# Design review: a nanobody against an autophagy-related protein

The target is a eukaryotic autophagy-related protein, and the binder is a nanobody.

Target sequence: MARTSFKMEHDLEKRQSESARIRDKYPDRIPVIVEKAGKTDVPEIDKKKYLVPADLTVGQFVYVVRKRIKLSPEKAIFVFVKNTLPPTASLMSAIYEENKDEDGFLYMTYSGENTFGSA

Starting nanobody, numbered sequentially along the chain: QVQLVESGGGLVQPGRSLRLSCAASGYTLKFALSAWYRQAPGKQRELVASINAVDETDYADSVKGRFTISRDNGKNTVYLQMNSLKPEDTAVYYCNVGDGEYWGQGTQVTVSS

Computed backbone of the complex, before any changes:
């Protein structure tokens, strides 16, 4: 059974309205959705929606995600955008502009494996 | 050199409010985890509230609904708004930034009749 995703919980019109509201109210932030990849052995995140400073790096945001899921120190986490690992030094704003969804959110998926979907 | 200057502590009656401030220099709070801890005499230091780089907050159960952590990136300052204060909130309050990396000197909060 697939777990309920943000897109399954909210129709497109609501997602578009919410991202637009966020961008209007917080113009220096980007709206990001973080979800667990399907069958990976890392904890489920209890909060999916983040308002991320535009000048935060990917690496800095991965640290936030790692702390939120309370991952054991010995376990690795990998955060993907459209099935690709973004460079950790990239700005979240650059990733957002290149990869935002039609609903105005940036979708990121985390996994315990460094290959999305396992080859 | 990193310096954290805490202020806003004092003696207040139960039910009143205080606002603690922690002004940072030499360290940019915008990208870091900041927190308030407190320590009452003879007790272990406990986390009260935290705020991270994405403005996600967390609170001890004993203060939820009464305390609010916030950060002003322009002033490089983190705050703790403390409402409906109780005698059990009496403690030295410490600012912590960088996920345990740097600590302030502490400011005394005393809630007493």
């Amino acid at each position: 059974m697939a777990r309920t995703s943000f897109k399954m919980e909210h129709d497109l019109e609501k997602r578009q309205s919410e991202s637009a509201r966020i961008r209007d109210k917080y113009p220096d932030r980007i709206p990001v959705i973080v979800e667990k990849a399907g069958k990976t052995d890392v904890p489920e995140i209890d909060k999916k929606k983040y308002l991320v400073p535009a000048d935060l790096t990917v690496g800095q945001f991965v640290y936030v995600v790692r702390k939120r899921i309370k991952l054991s120190p010995e376990k690795a986490i990998f955060v993907f955008v459209k099935n690709t690992l973004p460079p950790t030094a990239s700005l979240m704003s650059a990733i957002y502009e290149e990869n935002k969804d039609e609903d105005g959110f940036l979708y990121m998926t985390y996994s315990g494996e460094n290959t999305f979907g396992s080859a | 050199q990193v310096q954290l200057v805490e202020s806003g502590g004092g003696l207040v009656q139960p039910g009143r409010s205080l606002r603690l401030s922690c002004a940072a220099s030499g360290y940019t709070l915008k990208f870091a985890l900041s927190a308030w801890y407190r320590q009452a005499p003879g007790k272990q230091r406990e986390l009260v509230a935290s705020i991270n780089a994405v403005d996600e907050t967390d609170y001890a159960d004993s203060v939820k609904g009464r305390f609010t952590i916030s950060r002003d990136n322009g002033k490089n300052t983190v705050y703790l708004q403390m409402n409906s204060l109780k005698p059990e909130d009496t403690a030295v309050y410490y600012c912590n930034v960088g996920d345990g990396e740097y600590w302030g000197q502490g400011t005394q909060v005393t809630v007493s009749s």

Every structure and every binding outcome here is computed; nothing has been measured.

## Trial 1: K30R

In terms of binding, K30R is predicted to be neither a gain nor a loss relative to the parent, which here is the starting design. Binder K30 sits in CDR1 and forms a salt bridge with target D55, in a loop. R30 forms the same salt bridge in the model. Lysine and arginine both carry a positive charge, which is probably why the exchange costs nothing. The parent keeps K30.

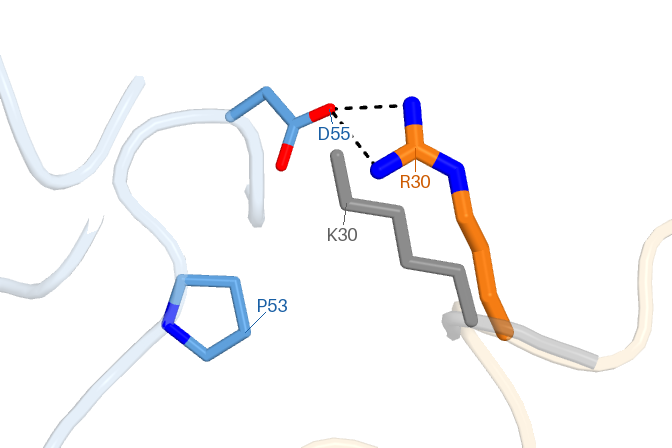
Close-up of K30R near target residues P53 and D55, with the old side chain in gray, the new one in orange and the target's residues in blue. Here and below, any dashes link polar atoms that lie close in one sampled model; the text counts only contacts that most of the models share.

## Trial 2: F31L

Where F31L is made, this binder's predicted affinity slips below the parent's. Binder F31, also in CDR1, lies against target D55, L56 and Q60, where a loop leads into a helix. With L31 the prediction does not settle on a reliable arrangement, so no replacement contacts can be read. Leucine is still hydrophobic but has no aromatic ring, and losing that flat surface is a likely reason. F31 stays.

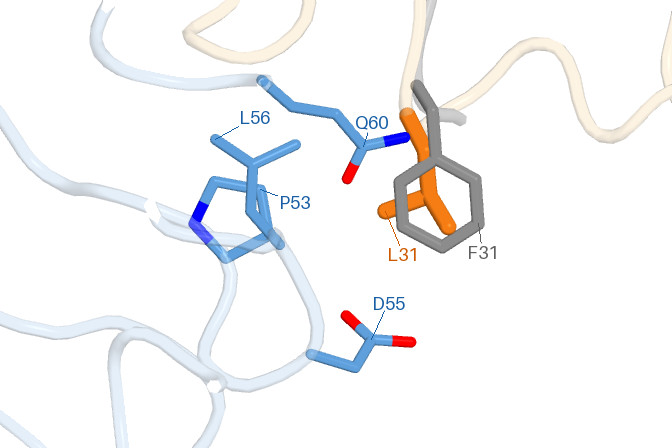
Close-up of F31L beside target residues P53, D55, L56 and Q60.

## Trial 3: A53R

Re: A53R on this binder — it is predicted to bind the target more loosely than the parent. Binder A53 is a small CDR2 residue that only grazes target P53, L56 and V64. No trustworthy pose emerges for R53. The neighbors are all hydrophobic, so a charged, polar side chain is probably a poor match for them. A53 is retained.

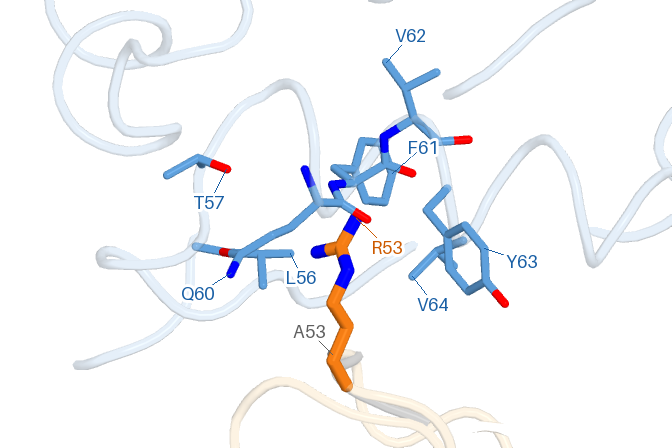
Close-up of A53R, laid onto the parent's pose, near target residues L56, F61 and V64.

## Trial 4: D99W

The D99W variant of the binder loses predicted affinity against the parent. Binder D99, in CDR3, makes a hydrogen bond to target Y63 and a salt bridge with target K67, both on a helix. W99 gives no dependable pose to compare. Tryptophan has no negative charge to offer K67, which likely accounts for at least part of the loss. The parent is unchanged.

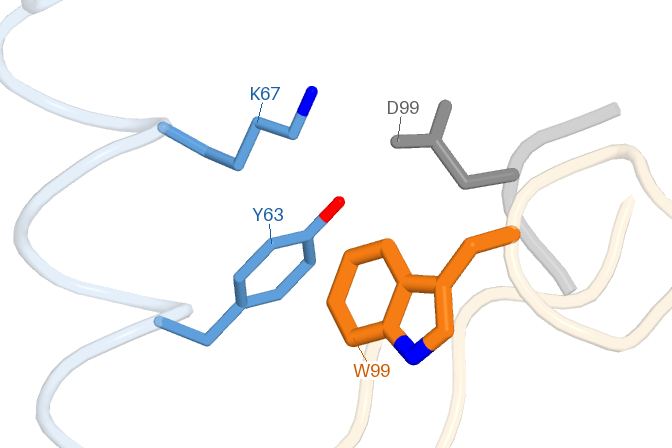
Close-up of D99W facing target residues Y63 and K67.

## Trial 5: V54P

In terms of binding the target, V54P presumably makes the binder inferior to the parent, according to the prediction. Binder V54 is a CDR2 residue whose side chain rests on target Y50, V52 and F61, a hydrophobic patch. For P54 the model offers no arrangement firm enough to interpret. Proline is also nonpolar, so polarity is not the issue; its rigid ring may hold the loop in a less suitable shape, though the contacts cannot confirm this. V54 remains.

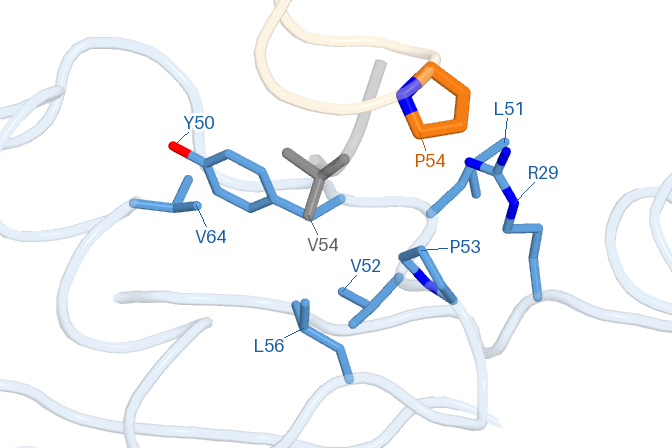
Close-up of V54P, laid onto the parent's pose, near target residues Y50, V52 and P53.

## Trial 6: E56W

Variant E56W behaves in the prediction as a compromised binder next to the parent. Binder E56, in CDR2, forms salt bridges with target K47 and R68 and also lies against Y50. The pose with W56 is too uncertain to yield contacts. Tryptophan could in principle suit a tyrosine, but it cannot pair with two positive charges, and that is the probable cost. E56 is kept.

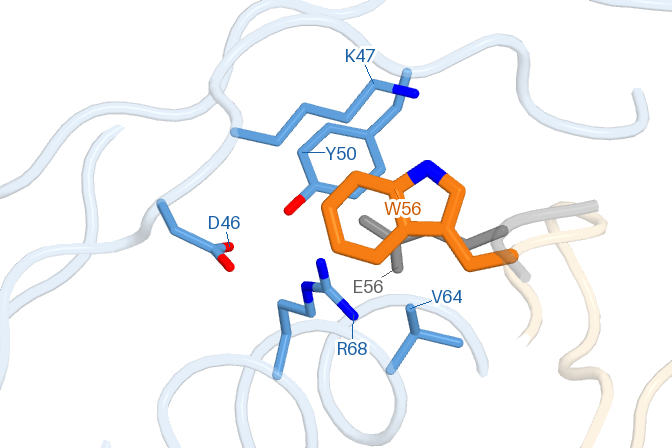
Close-up of E56W near target residues K47, Y50 and R68.

## Trial 7: D55E

In terms of binding, D55E is predicted to sit level with the parent. Binder D55 (not to be confused with the target's own D55) is a CDR2 residue in a salt bridge with target R29, on a strand. E55 keeps that salt bridge in the model. Glutamate is one carbon longer but carries the same negative charge, so the position appears to tolerate the extra length. The parent still carries D55.

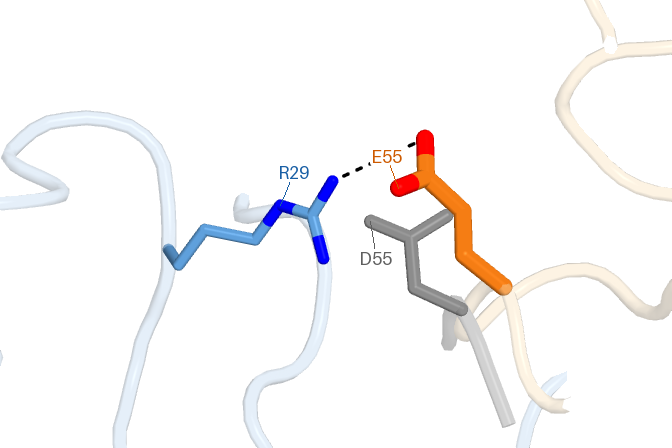
Close-up of D55E facing target residue R29.

## Trial 8: K30I

Where K30I is made, this binder's predicted affinity slips relative to the parent. The edit returns to the CDR1 lysine that pairs with target D55. I30 has no clearly predicted contacts of its own. Isoleucine is uncharged and cannot form a salt bridge, which fits the loss; arginine, which keeps the charge, held level at this position. K30 stays in place.

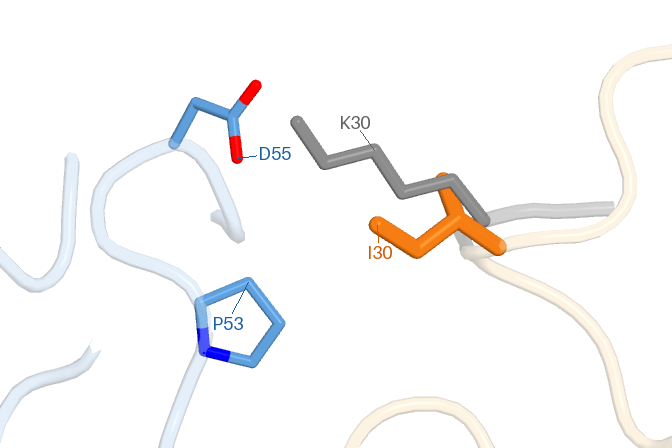
Close-up of K30I, laid onto the parent's pose, near target residues P53 and D55.

## Trial 9: D55G

Re: D55G on this binder — the model expects looser binding than the parent's. Binder D55 supplies the negative charge that meets target R29. Glycine has no side chain, so the salt bridge has nothing to form from, and the prediction finds no secure pose for the variant. Losing the charge is the simplest reading, given that glutamate was tolerated here. D55 is retained.

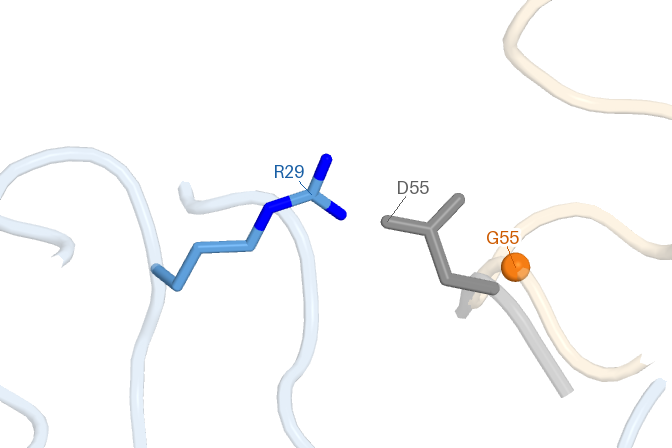
Close-up of D55G opposite target residue R29.

## Trial 10: E101L

The E101L variant of the binder gains predicted affinity over the parent. Binder E101 lies in CDR3, two residues beyond D99, and has no lasting contact with the target. L101 has none either. The replacement trades a charged side chain for a hydrophobic one, but the contacts do not explain why that helps. An indirect effect within the nanobody is possible, though nothing here shows it. E101L is carried forward, and the new parent is the starting design with L101.

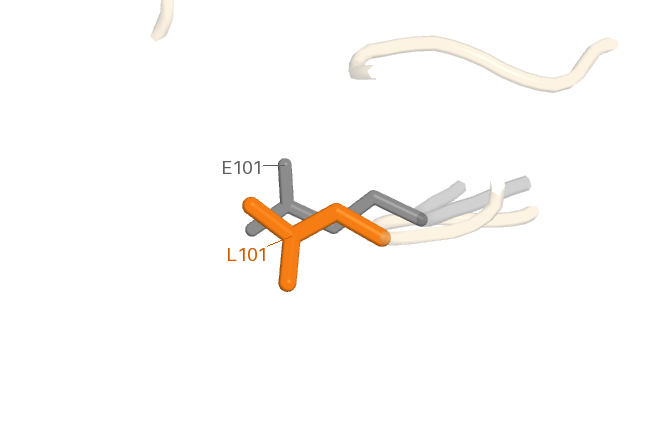
Close-up of E101L in CDR3, where no target residue is close enough to be drawn.

## Trial 11: D55N

In terms of binding the target, D55N presumably makes the binder inferior to the parent, as far as the prediction can tell. The parent's D55 still pairs with target R29. Asparagine is nearly the same size and remains polar but is neutral, and its modelled pose is not reliable. Since shape barely changes, the missing negative charge is the likely reason. The parent keeps D55 and L101.

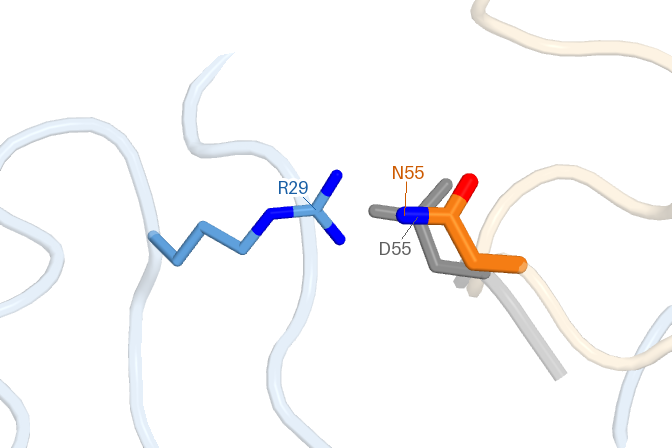
Close-up of D55N facing target residue R29.

## Trial 12: A53S

Variant A53S behaves in the prediction as a badly compromised binder, far below the parent. Binder A53 sits lightly near target P53, L56 and V64. Serine adds only a hydroxyl group, yet no convincing pose results. That hydroxyl is polar in hydrophobic surroundings, which may contribute and would also fit the loss with arginine. So large a drop from so small a change is not really explained by the contacts. A53 stays.

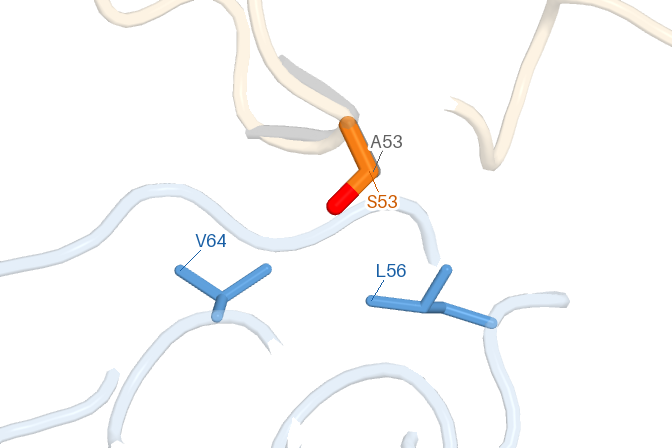
Close-up of A53S, laid onto the parent's pose, near target residues L56 and V64.

## Trial 13: D99N

In terms of binding, D99N is predicted to be a large step backward from the parent. Binder D99 holds target Y63 by a hydrogen bond and K67 by a salt bridge. N99 is close in size and can still hydrogen-bond, but it has no charge, and the model does not place it with confidence. The lost attraction to K67 is the likeliest cause, and it fits the earlier loss with tryptophan too. D99 is kept.

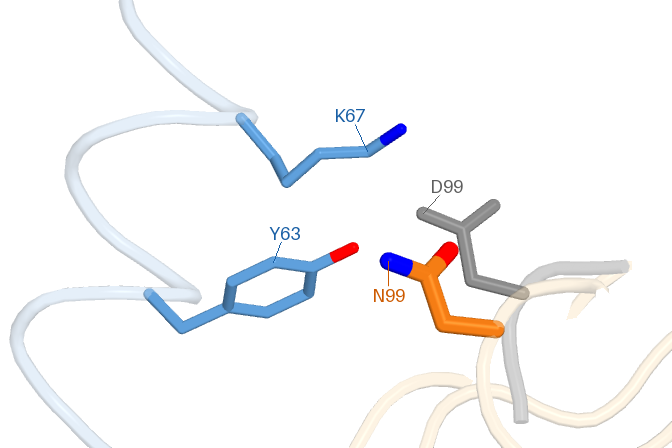
Close-up of D99N, laid onto the parent's pose, near target residues Y63 and K67.

## Trial 14: D55G

Where D55G is made, this binder's predicted affinity slips, now measured against the parent that carries L101. This is the same replacement as in trial 9, on a changed background. The salt bridge to target R29 again loses its binder partner, and again no solid pose appears. The need for a negative charge at this position seems not to depend on whether residue 101 is E or L. D55 remains.

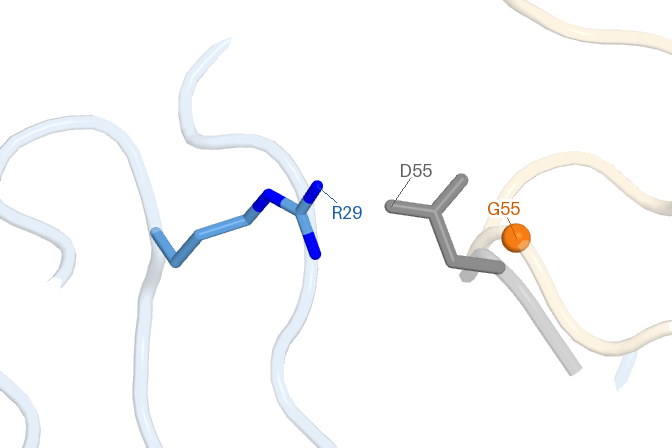
Close-up of D55G opposite target residue R29, in the binder carrying L101.

## Trial 15: F31W

Re: F31W on this binder — it is predicted to bind the target much more loosely than the parent. Binder F31 lies over target D55, L56 and Q60. Tryptophan keeps the aromatic character that leucine lacked, but it is larger, and the model cannot place it securely. The extra bulk probably does not fit, so an aromatic ring alone is not sufficient here. F31 is retained.

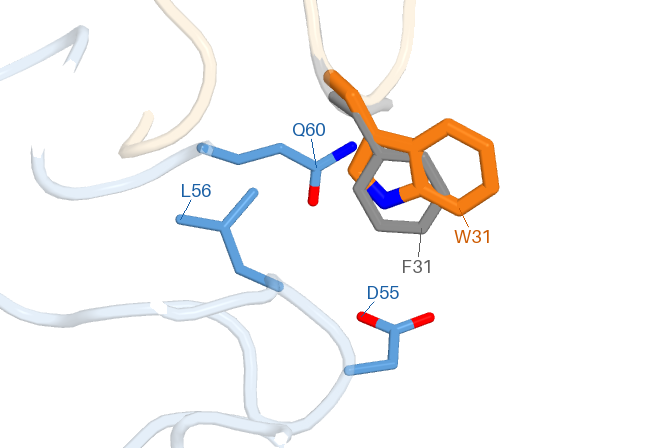
Close-up of F31W beside target residues D55, L56 and Q60.

## Trial 16: V54L

The V54L variant of the binder gains predicted affinity over the parent. In the parent, V54 rests on target V52 and F61. L54 keeps F61, gives up V52, and reaches Y50, P53 and V64; its backbone also hydrogen-bonds to target R29. Nearby, binder E56 loses its contact with Y50. Leucine's larger hydrophobic side chain probably covers more of this greasy patch. V54L is carried forward, so the parent now has L54 and L101.

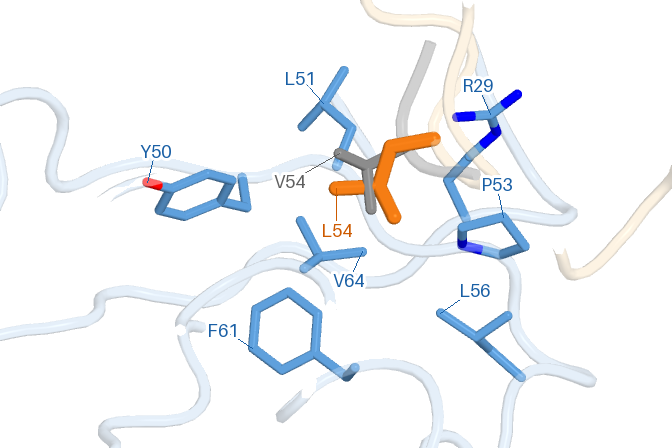
Close-up of V54L among target residues R29, Y50, P53, F61 and V64.

## Trial 17: T57P

In terms of binding the target, T57P presumably makes the binder superior to the parent, by the model's estimate. Binder T57, near the end of CDR2, has no stable contact with the target, and neither does P57. The one recorded gain is elsewhere: binder F31 now also touches target P53. Proline's rigidity might steady the loop, but the contacts do not establish that. T57P is carried forward with V54L and E101L.

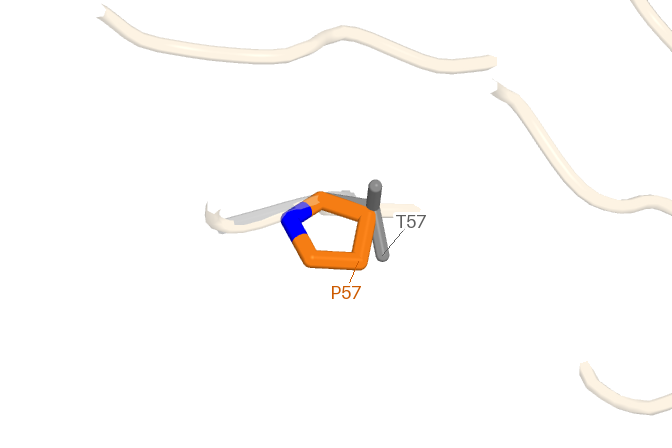
Close-up of T57P in CDR2, where no target residue is close enough to be drawn.

## The final design

The best design carries V54L + T57P + E101L and is predicted to bind far better than the starting nanobody. Its modelled interface is held with moderate confidence.

Final nanobody: QVQLVESGGGLVQPGRSLRLSCAASGYTLKFALSAWYRQAPGKQRELVASINALDEPDYADSVKGRFTISRDNGKNTVYLQMNSLKPEDTAVYYCNVGDGLYWGQGTQVTVSS

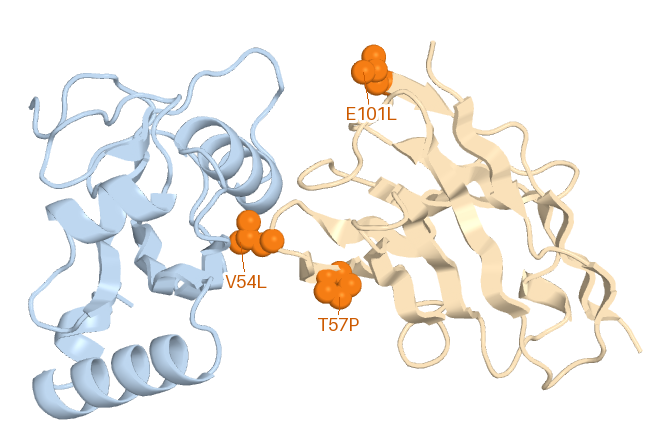
The whole final complex, with the target in pale blue, the binder in pale orange and the side chains that differ from the start as orange spheres.

## What this target wants from a binder

The predictions favor a hydrophobic center surrounded by matched charges. At the center, binder position 54 does best with leucine, which meets target Y50, P53, F61 and V64; valine is weaker, and proline is worse than valine. Position 31 favors phenylalanine, which lies over P53, D55, L56 and Q60. Leucine loses the ring and tryptophan adds bulk, and both are predicted to cost affinity.

Around that center, charge matters more than exact shape. Position 30 needs a positive side chain for target D55, and lysine and arginine serve equally. Position 55 needs a negative one for target R29: aspartate and glutamate are level, while asparagine and glycine fall behind. At position 99, aspartate answers Y63 and K67, and neither asparagine nor tryptophan replaces it. Glutamate at position 56 pairs with K47 and R68; only tryptophan was tried there, so the case for charge is plausible but thinner.

Position 53 is best left as alanine, since both arginine and serine lose, serine by a wide margin that remains unexplained. Positions 57 and 101 show that replacements away from the contact surface can help in the model. Proline and leucine are favored there, but the reasons are open, and neither result supports a general rule.

The main things to avoid are neutralizing a residue that forms a salt bridge, placing polar groups beside P53, L56 and V64, and assuming that a larger aromatic side chain will improve on F31.